The binder covers a patchwork of loops, strands and short helical stretches on a thermonuclease family protein from Pseudomonadaceae. This surface is rich in arginine and lysine, with aromatic and aliphatic side chains scattered among the charges.

The target sequence: MTLAAVSTSSNPVSVRSALPKRSKTGCPMGISRLLEKALLVGVFFMPAIWVSGAQAFCPAPASLPVAQVQRVVDGDTLKLTDGRSVRMIGLNTPETGRKGRSAEPFAEAAKKRLQTLVNESGGKVRLRIGRQGKDHYGRTLANVYDRKGANLEAQLLSEGLGYLVAVAPNVRLVACQQGAERQARQARLGVWRNSPVQSSARLSKSGFAIVSGQVRRVQRNRGGMWIELQGSLVLRIAPAHLSAFDTATLQRLEGRQVEARGWVVDRSRRGGLKKGQSRWQLSLTHPAMLDLSRR

The starting design, a 77-residue minibinder: SFYYLPEDNEMFRRVFELANELKSLIAAGGGSAEIRRIKRQLKQAIRDFENDDDNPYLLDDDDEDFLEDILEDAERR

A model of the two together, with the target as the first chain:
């Protein structure tokens, strides 16, 4: 049994760089010029295998299909010349606005950064199709890499230009993408400059959110596990996804502060709420979307 | 942008299967009688999904925008 919050609490990547340094160096100073020159020569002639983006998050597998990008739609969506619309796995960027709604902060920055990364990749990307290859809108679900093998979702996450999301079954890169986001969050980059975390007691709209709240009650029934937070938010884990969570720990959450992320839905829009029912619902399919390390 | 991928809910799948079928039919220039028939089935599937008191699944804002856009396109034929 495994909780995403527990696994994320190790946070070893606070080293601040996807390039942790395998530090190149460090020969202590004060040694002879010959020794110092030998170290410099060694550094300059280090095997080429060490100069590849060794510190890039989520390195690409060998050979992946190449596709030509027709258009960058927003920070997490590409249109390809072959007609496919690609939704990038593991990343949710702020919305660019639509139908009179204004863009969220950093939405245009994420889109422009993705455009720059695509341009630097010669207008081409490499695709690794998800275990589920299409969403219910017919978009292709893929991890996207540039021509040098850098994962574009992780790149945007590491720059604070979007949020890590983990939606089963497309969770192949969650651990390394979480590391990329954690680095940006610790450095307060982009969306992390002003905390995006909302209180469960002050939720006021649907859509993607990161929400913190104290667990008021936990119930398990045929519809899954239901974790009610202070205010009017319930987290739901459907039965098919419970095996990804440590359900014994979840059943002991009453009184604990937790942080969840995902898409909030307004239950009152469907003919009102039953007495005692939470207004807001956030469904979880993977423990990376639920942080239990808080008290 | 990225949506929640619901697991094996038959009513949810039925709604989006019909929506994608309708979208494809409109794009292919399908006959108006066939478009009207599938549009009617889609509306019924949405009602069935929304009226099922035992259904723990909900349409999010992106789902509703997608369905609304397709139904509007079908009205224009």
């Amino acid at each position: 049994m495994t909780l995403a919050a527990v696994s994320t609490s190790s946070n070893p990547v606070s080293v601040r760089s996807a390039l942790p340094k395998r530090s190149k160096t460090g020969c202590p100073m004060g040694i002879s010029r010959l020794l110092e020159k030998a170290l410099l020569v060694g550094v300059f002639f280090m095997p080429a295998i060490w100069v590849s983006g060794a510190q890039a998050f989520c390195p690409a597998p060998a050979s992946l299909p190449v596709a030509q990008v027709q258009r960058v739609v927003d920070g997490d969506t590409l249109k390809l010349t072959d007609g496919r619309s690609v939704r990038m796995i593991g990343l949710n960027t702020p919305e660019t606005g639509r139908k009179g709604r204004s863009a969220e902060p950093f939405a245009e920055a994420a889109k422009k950064r993705l455009q720059t990364l695509v341009n630097e990749s010669g207008g081409k990307v490499r695709l690794r199709i998800g275990r589920q290859g299409k969403d219910h809108y017919g978009r292709t679900l893929a991890n996207v890499y540039d021509r040098k093998g850098a994962n574009l979702e992780a790149q945007l996450l590491s720059e604070g230009l979007g949020y890590l999301v983990a939606v089963a079954p497309n969770v192949r890169l969650v651990a390394c993408q979480q590391g990329a986001e954690r680095q940006a969050r610790q450095a307060r980059l982009g969306v992390w400059r002003n905390s995006p975390v909302q209180s469960s007691a002050r939720l006021s709209k649907s859509g993607f959110a990161i929400v913190s709240g104290q667990v008021r009650r936990v119930q398990r029934n045929r519809g899954g596990m239901w974790i009610e937070l202070q205010g009017s938010l319930v987290l739901r884990i459907a039965p098919a996804h419970l095996s990804a969570f440590d359900t014994a720990t979840l059943q002991r959450l009453e009184g604990r502060q937790v942080e969840a992320r995902g898409w909030v839905v307004d239950r009152s829009r469907r003919g009102g709420l039953k007495k005692g029912q939470s207004r807001w619902q956030l469904s979880l399919t993977h423990p990376a979307m639920l942080d239990l390390s808080r008290r | 942008s990225f949506y929640y991928l619901p697991e094996d809910n038959e009513m949810f799948r039925r709604v989006f299967e019909l929506a994608n079928e309708l979208k494809s039919l409109i794009a292919a220039g399908g006959g108006s009688a066939e478009i009207r028939r599938i549009k009617r089935q889609l509306k019924q599937a949405i009602r069935d999904f929304e009226n099922d008191d035992d259904n723990p699944y909900l349409l999010d804002d992106d789902d509703e925008d997608f369905l609304e856009d397709i139904l509007e396109d079908a009205e224009r034929r």

All structures here are models, so every effect on binding is a prediction rather than a measurement. Each mutant is compared with the parent, meaning the best design up to that point.

What does L5Q do in the binder's N-terminal loop? It is predicted to be harmless, but brings no gain, so the parent stays. The leucine lies against target Q132, D135 and V167. Glutamine keeps touching Q132 and V167 and hydrogen bonds to Q132, while both it and binder Y3 lose touch with D135. This partly polar site seems to accept either side chain.

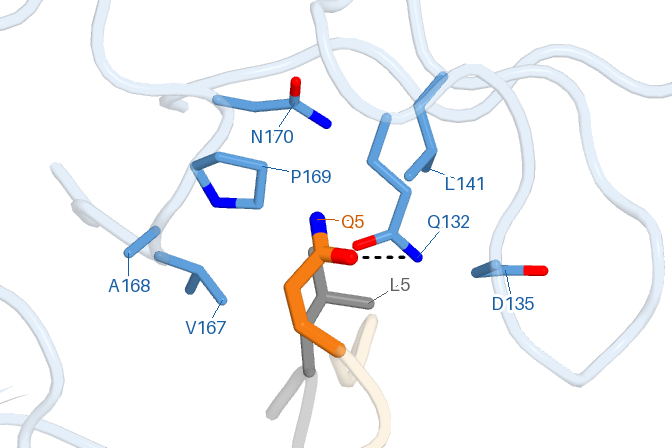
L5Q near target Q132, D135 and V167, with the old side chain in gray, the new one in orange and target residues in blue. Here and below, any dashes link polar atoms that lie close in one sampled model; the text follows the consensus of the predictions, so the two can differ.

How do S1Q, D63H and F66M fare together? The predicted effect is strongly negative, and the model cannot place the mutant reliably. In the parent, binder S1 hydrogen bonds to target D76 and E95. On the binder's third helix, D63 hydrogen bonds to target H136 and Y137, and F66 rests against Y137. Disturbing either site could explain the loss.

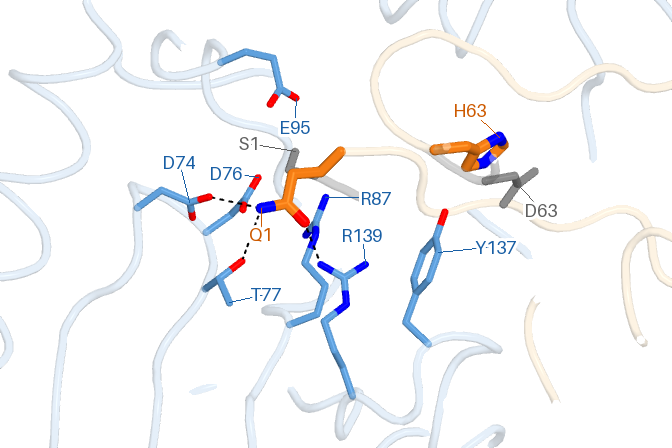
S1Q and D63H, with target D76, E95, Y137 and R139.

What about L5R, F16Y and D61N? Predicted affinity is much lower, with no dependable binding mode. Binder F16, on the first helix, normally meets target H136 and Y137, while D61, on the third, hydrogen bonds to target S206 and forms a salt bridge with R269. Adding an arginine and removing an acid makes the binder less negative, which may suit this basic surface poorly.

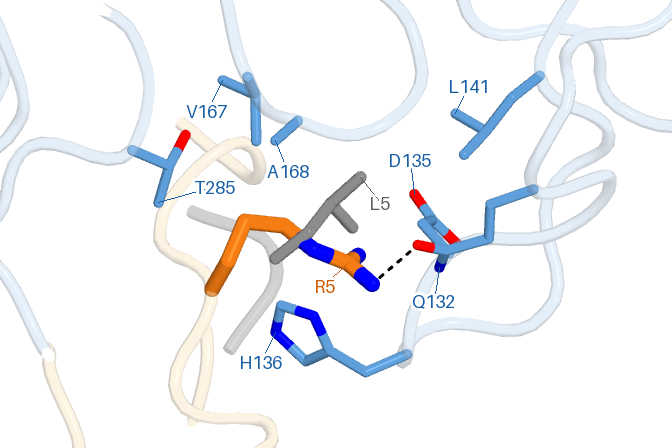
L5R, with target Q132, D135 and V167.

Can the interface accommodate F12N, F16Y and D62H? The modelled interface deteriorates sharply. Binder F12 leans on target H136, but asparagine finds no lasting partner. Y16 keeps H136 and loses Y137, while position 62 only grazes the target before and after. Thinner aromatic cover over H136 and Y137 is a plausible cause, though binder L5, P56 and L58 also lose contacts.

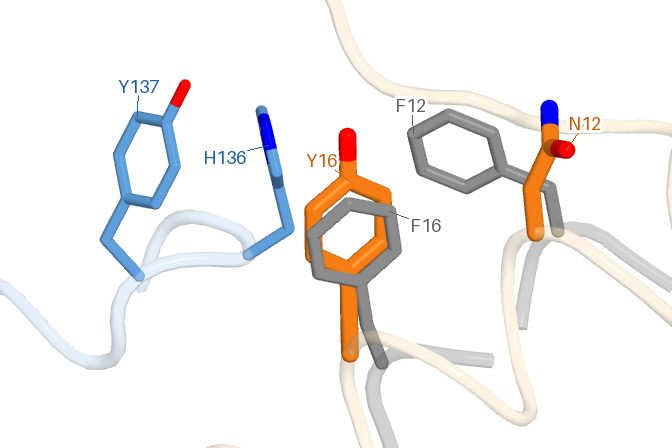
F16Y and F12N, with target H136 and Y137.

What happens with F2Y, Y4G and E50L? The combination is predicted to be very harmful, leaving the binder's placement uncertain. In the parent, F2 sits against target V167 and W263, Y4 brushes target H136 and S283, and E50, on the second helix, just reaches target R270. These contacts do not reveal which edit is responsible.

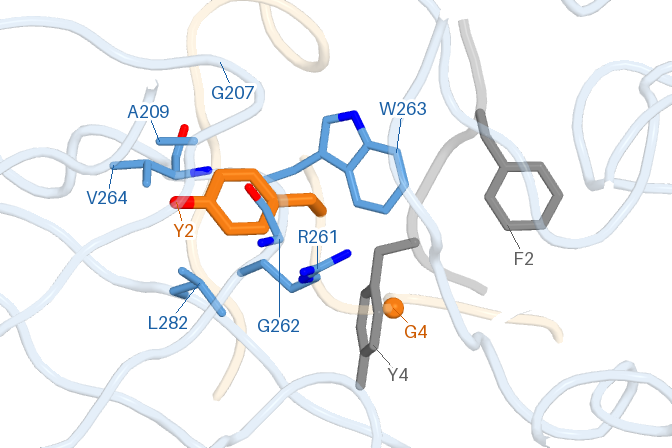
F2Y and Y4G laid onto the earlier design's pose, with target G207, R261 and W263.

Where do F16L, D53E and Y57F lead? To much lower predicted affinity and no trustworthy complex. Leucine takes away the binder's ring beside target H136 and Y137. The other edits look milder, lengthening a loop acid that skims target K274 and removing the hydroxyl from a ring against target R236. Position 16 is a suspect, but has not been changed alone.

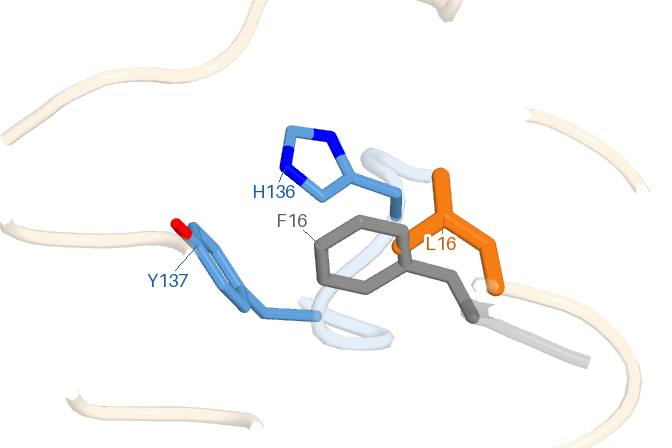
F16L, with target H136 and Y137.

How does the parent respond to D60F, E68D and D69Q? The predicted effect is negative. Binder F60 settles against target W263, V264 and V265, where the aspartate made only glancing contact. On the third helix, however, Q69 gives up the salt bridges to target R98 and K99, and the shorter D68 no longer reaches K99. Binder P56 also leaves target W226 and R236. These losses may outweigh the new packing.

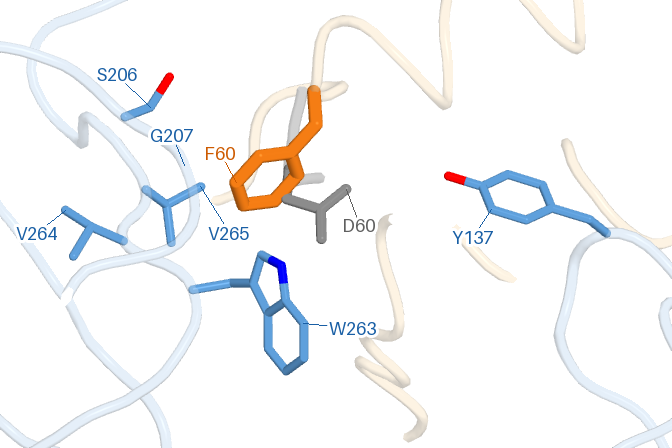
D60F, with target W263, V264 and V265.

What comes of F2Y, P6I and D60H? The modelled interface improves, and this mutant becomes the parent. Binder Y2 keeps target W263 and trades V167 for R87 and L141. Proline 6 hardly reached the target, whereas isoleucine contacts A168 and H241 and makes a backbone hydrogen bond to H241. H60 lies against target W263 and V265, where a ring plausibly fits better than a carboxylate. No one edit can take the credit, but F2Y is evidently acceptable in this company.

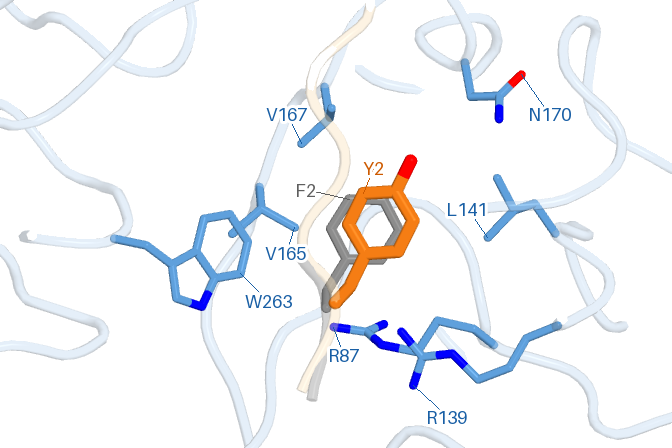
F2Y, with target R87, L141 and W263.

And Y4G alone? It is predicted to be helpful and is carried forward. The tyrosine in this parent touches target D135 and V167. Glycine gives that up, but forms a backbone-to-backbone hydrogen bond with target H136, and neighbouring binder Y3 gains contact with L141. A small, flexible residue probably lets the loop settle closer. The earlier failure of F2Y with Y4G may therefore reflect E50L, or the absence of I6 and H60.

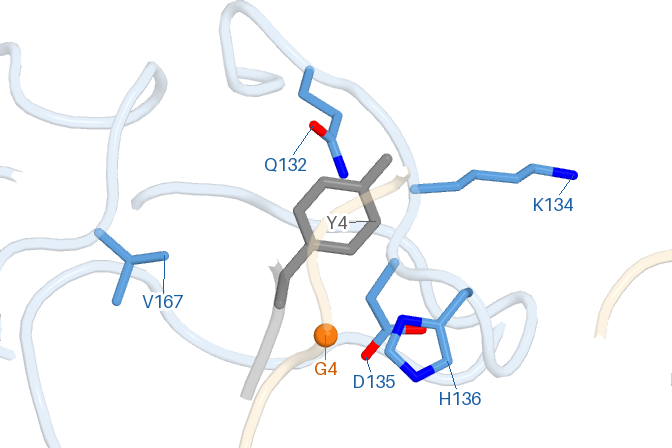
Y4G, with target D135, H136 and V167.

What follows from S1R, Y3H and D63H? Predicted affinity falls steeply. Binder S1 by now hydrogen bonds through its backbone to target D76, R87, N92 and E95, and also bonds to R139. Arginine keeps only the bond to E95 and brings its charge close to target R98. H3 loses the tyrosine's contacts with target V165 and V167 and its bond to the G90 backbone. H63 still touches target H136 and Y137, but no longer hydrogen bonds to Y137. Each of these could contribute.

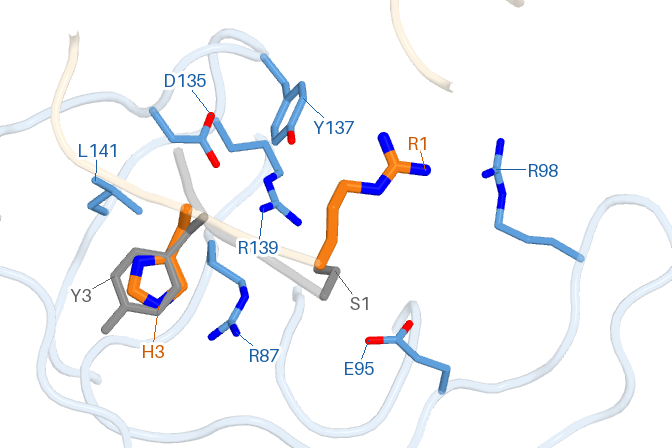
Y3H and S1R, with target R87, E95, R98 and R139.

How do F16W, D52S and D63L turn out? They are predicted to do serious harm, and no convincing complex emerges. Binder D52 only skirts target R270, but the other two positions meet target H136 and Y137 directly. Tryptophan may crowd that pair, and leucine cannot make the aspartate's side-chain hydrogen bonds.

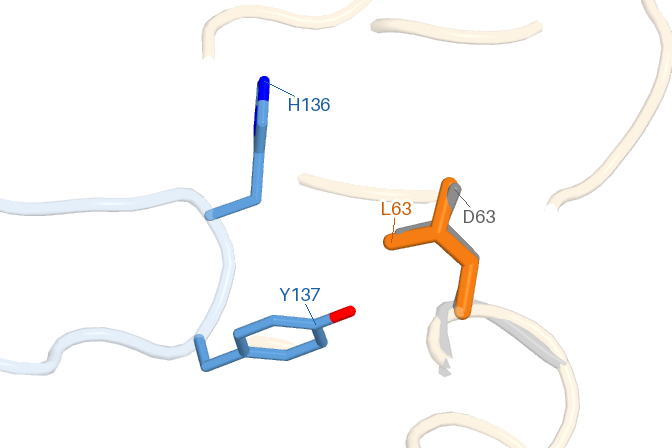
D63L, with target H136 and Y137.

Does N55S matter? Predicted affinity is essentially unchanged, and the edit is not kept. This loop asparagine has no persistent partner, and serine makes only faint contact with target R270, so there seems little to gain or lose.

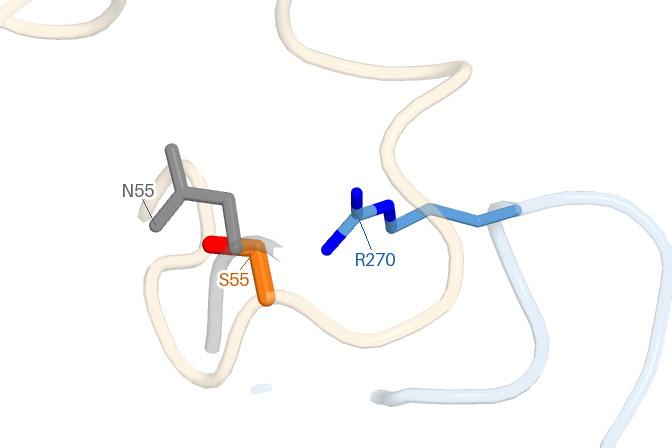
N55S, with target R270.

What is the effect of G4M, F16R and D61E? It is predicted to be strongly negative, with the binding mode left unresolved. Methionine restores bulk where the binder's glycine approaches target H136, and arginine puts a positive charge in place of the ring beside H136 and Y137. Glutamate retains the negative charge near target S206 and R269 but changes its reach. Their separate effects cannot be untangled.

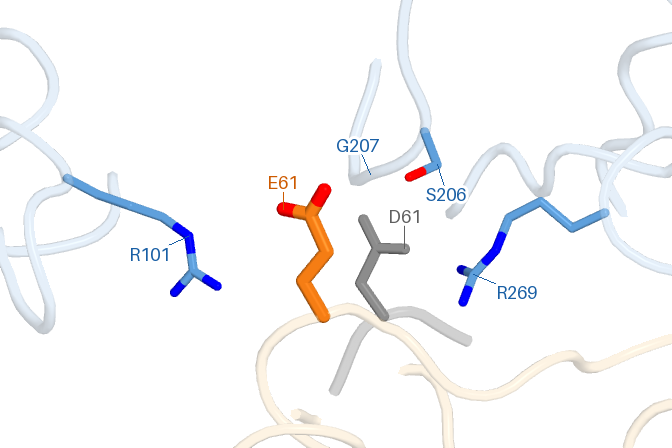
D61E, with target S206 and R269.

How about Y3F, D52G and D69F? The modelled interface deteriorates. Without a hydroxyl, binder F3 loses the bond to the target G90 backbone, and it shifts from L141 and V165 toward I89 and W263. G52 makes no lasting contact. F69 abandons the salt bridges to target R98 and K99, and binder E68 loses K99 too. New salt bridges from binder E50 to target R270 and from D62 to R98 apparently do not compensate.

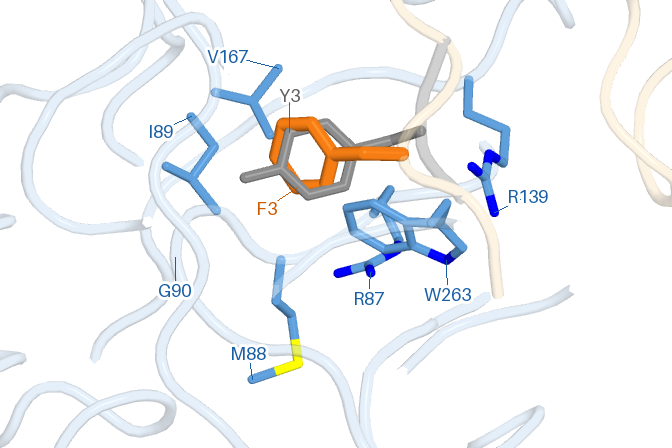
Y3F, with target R87, I89, G90 and V167.

What do F12W, D61A and F66V bring? A large drop in predicted affinity. Binder W12 still meets target H136, and V66 still meets Y137, but A61 loses both the hydrogen bond to target S206 and the salt bridge to R269. That is the most visible damage, although backbone bonds from binder S1, G4 and L59 also disappear.

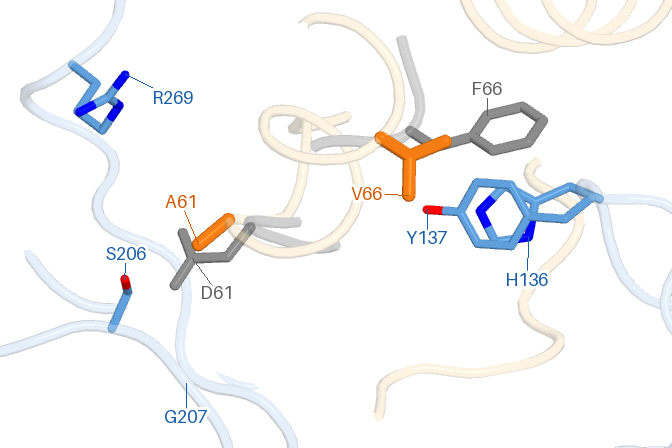
D61A and F66V, with target Y137, S206 and R269.

Do K23R, N51D and D65E shift the balance? They are predicted to be harmless but no better, so the parent stands. On the first helix, binder R23 gains a hydrogen bond to the target Y137 backbone, while position 51 stays out of contact. E65 keeps the salt bridge to target R98 but loses R101. Elsewhere, binder E50 and E64 pair with target R270 as E68 releases K99, so gains and losses may simply cancel.

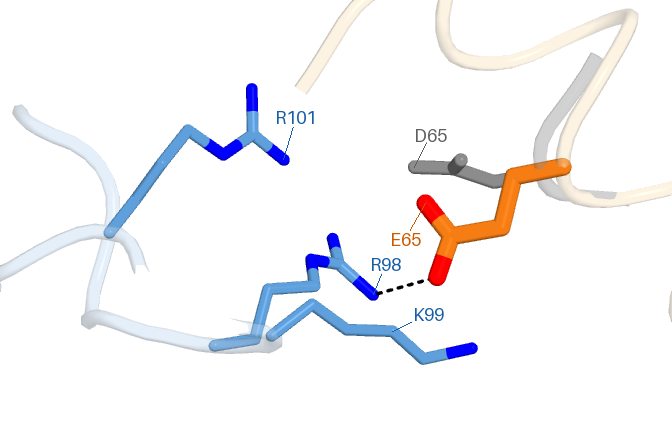
D65E, with target R98, K99 and R101.

What results from L58Y, L59F and R77Y? The predicted effect is positive, and all three are kept. In the loop before the third helix, binder Y58 preserves the leucine's contacts with target V265, R270 and Q281 and adds R267, plausibly because a broad ring lies well against arginines. F59 loses a backbone bond to target R269 and only grazes V265, and position 77 stays clear of the target. Binder P56 gains a backbone bond to target Q281 and Y57 meets R236, while G4 loses its bond to H136. The gain belongs to the set.

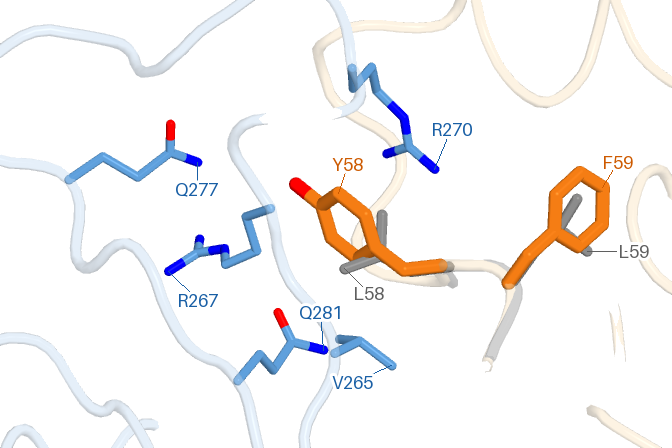
L58Y and L59F, with target V265, R267, R270 and Q281.

That mutant is the best design overall, carrying F2Y, Y4G, P6I, L58Y, L59F, D60H and R77Y. Its modelled interface is confident, and its predicted affinity is far higher than that of the start.

The final sequence: SYYGLIEDNEMFRRVFELANELKSLIAAGGGSAEIRRIKRQLKQAIRDFENDDDNPYYFHDDDEDFLEDILEDAERY

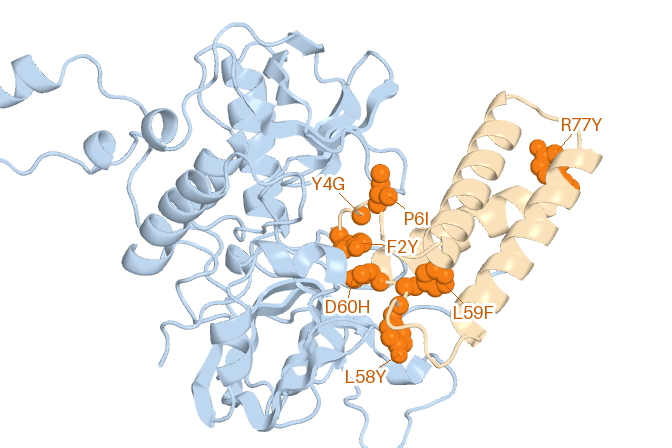
The whole final complex, with the target in pale blue, the binder in pale orange and side chains that differ from the start as orange spheres.

So what does this target want? The predictions favor a close-fitting N-terminal loop: a small serine at binder position 1, tyrosine at 2 against target H136, Y137 and W263, tyrosine at 3 reaching the target G90 backbone, and glycine at 4, the only gain traced to a single edit. They favor surrounding target H136 and Y137 with binder F12, F16 and F66 and the hydrogen-bonding D63. They also favor rings at binder 58 and 60 over target V265 and its neighbours, D61 by target S206, and acids at 64, 65, 68 and 69 facing target R269, R98, K99 and R101.

Binder positions 5 and 55 appear to allow some freedom. The models argue against a long, positive side chain at 1, removing the acids at 61, 63 or 69, and replacing F16, though each of those warnings rests on mutants with several edits at once.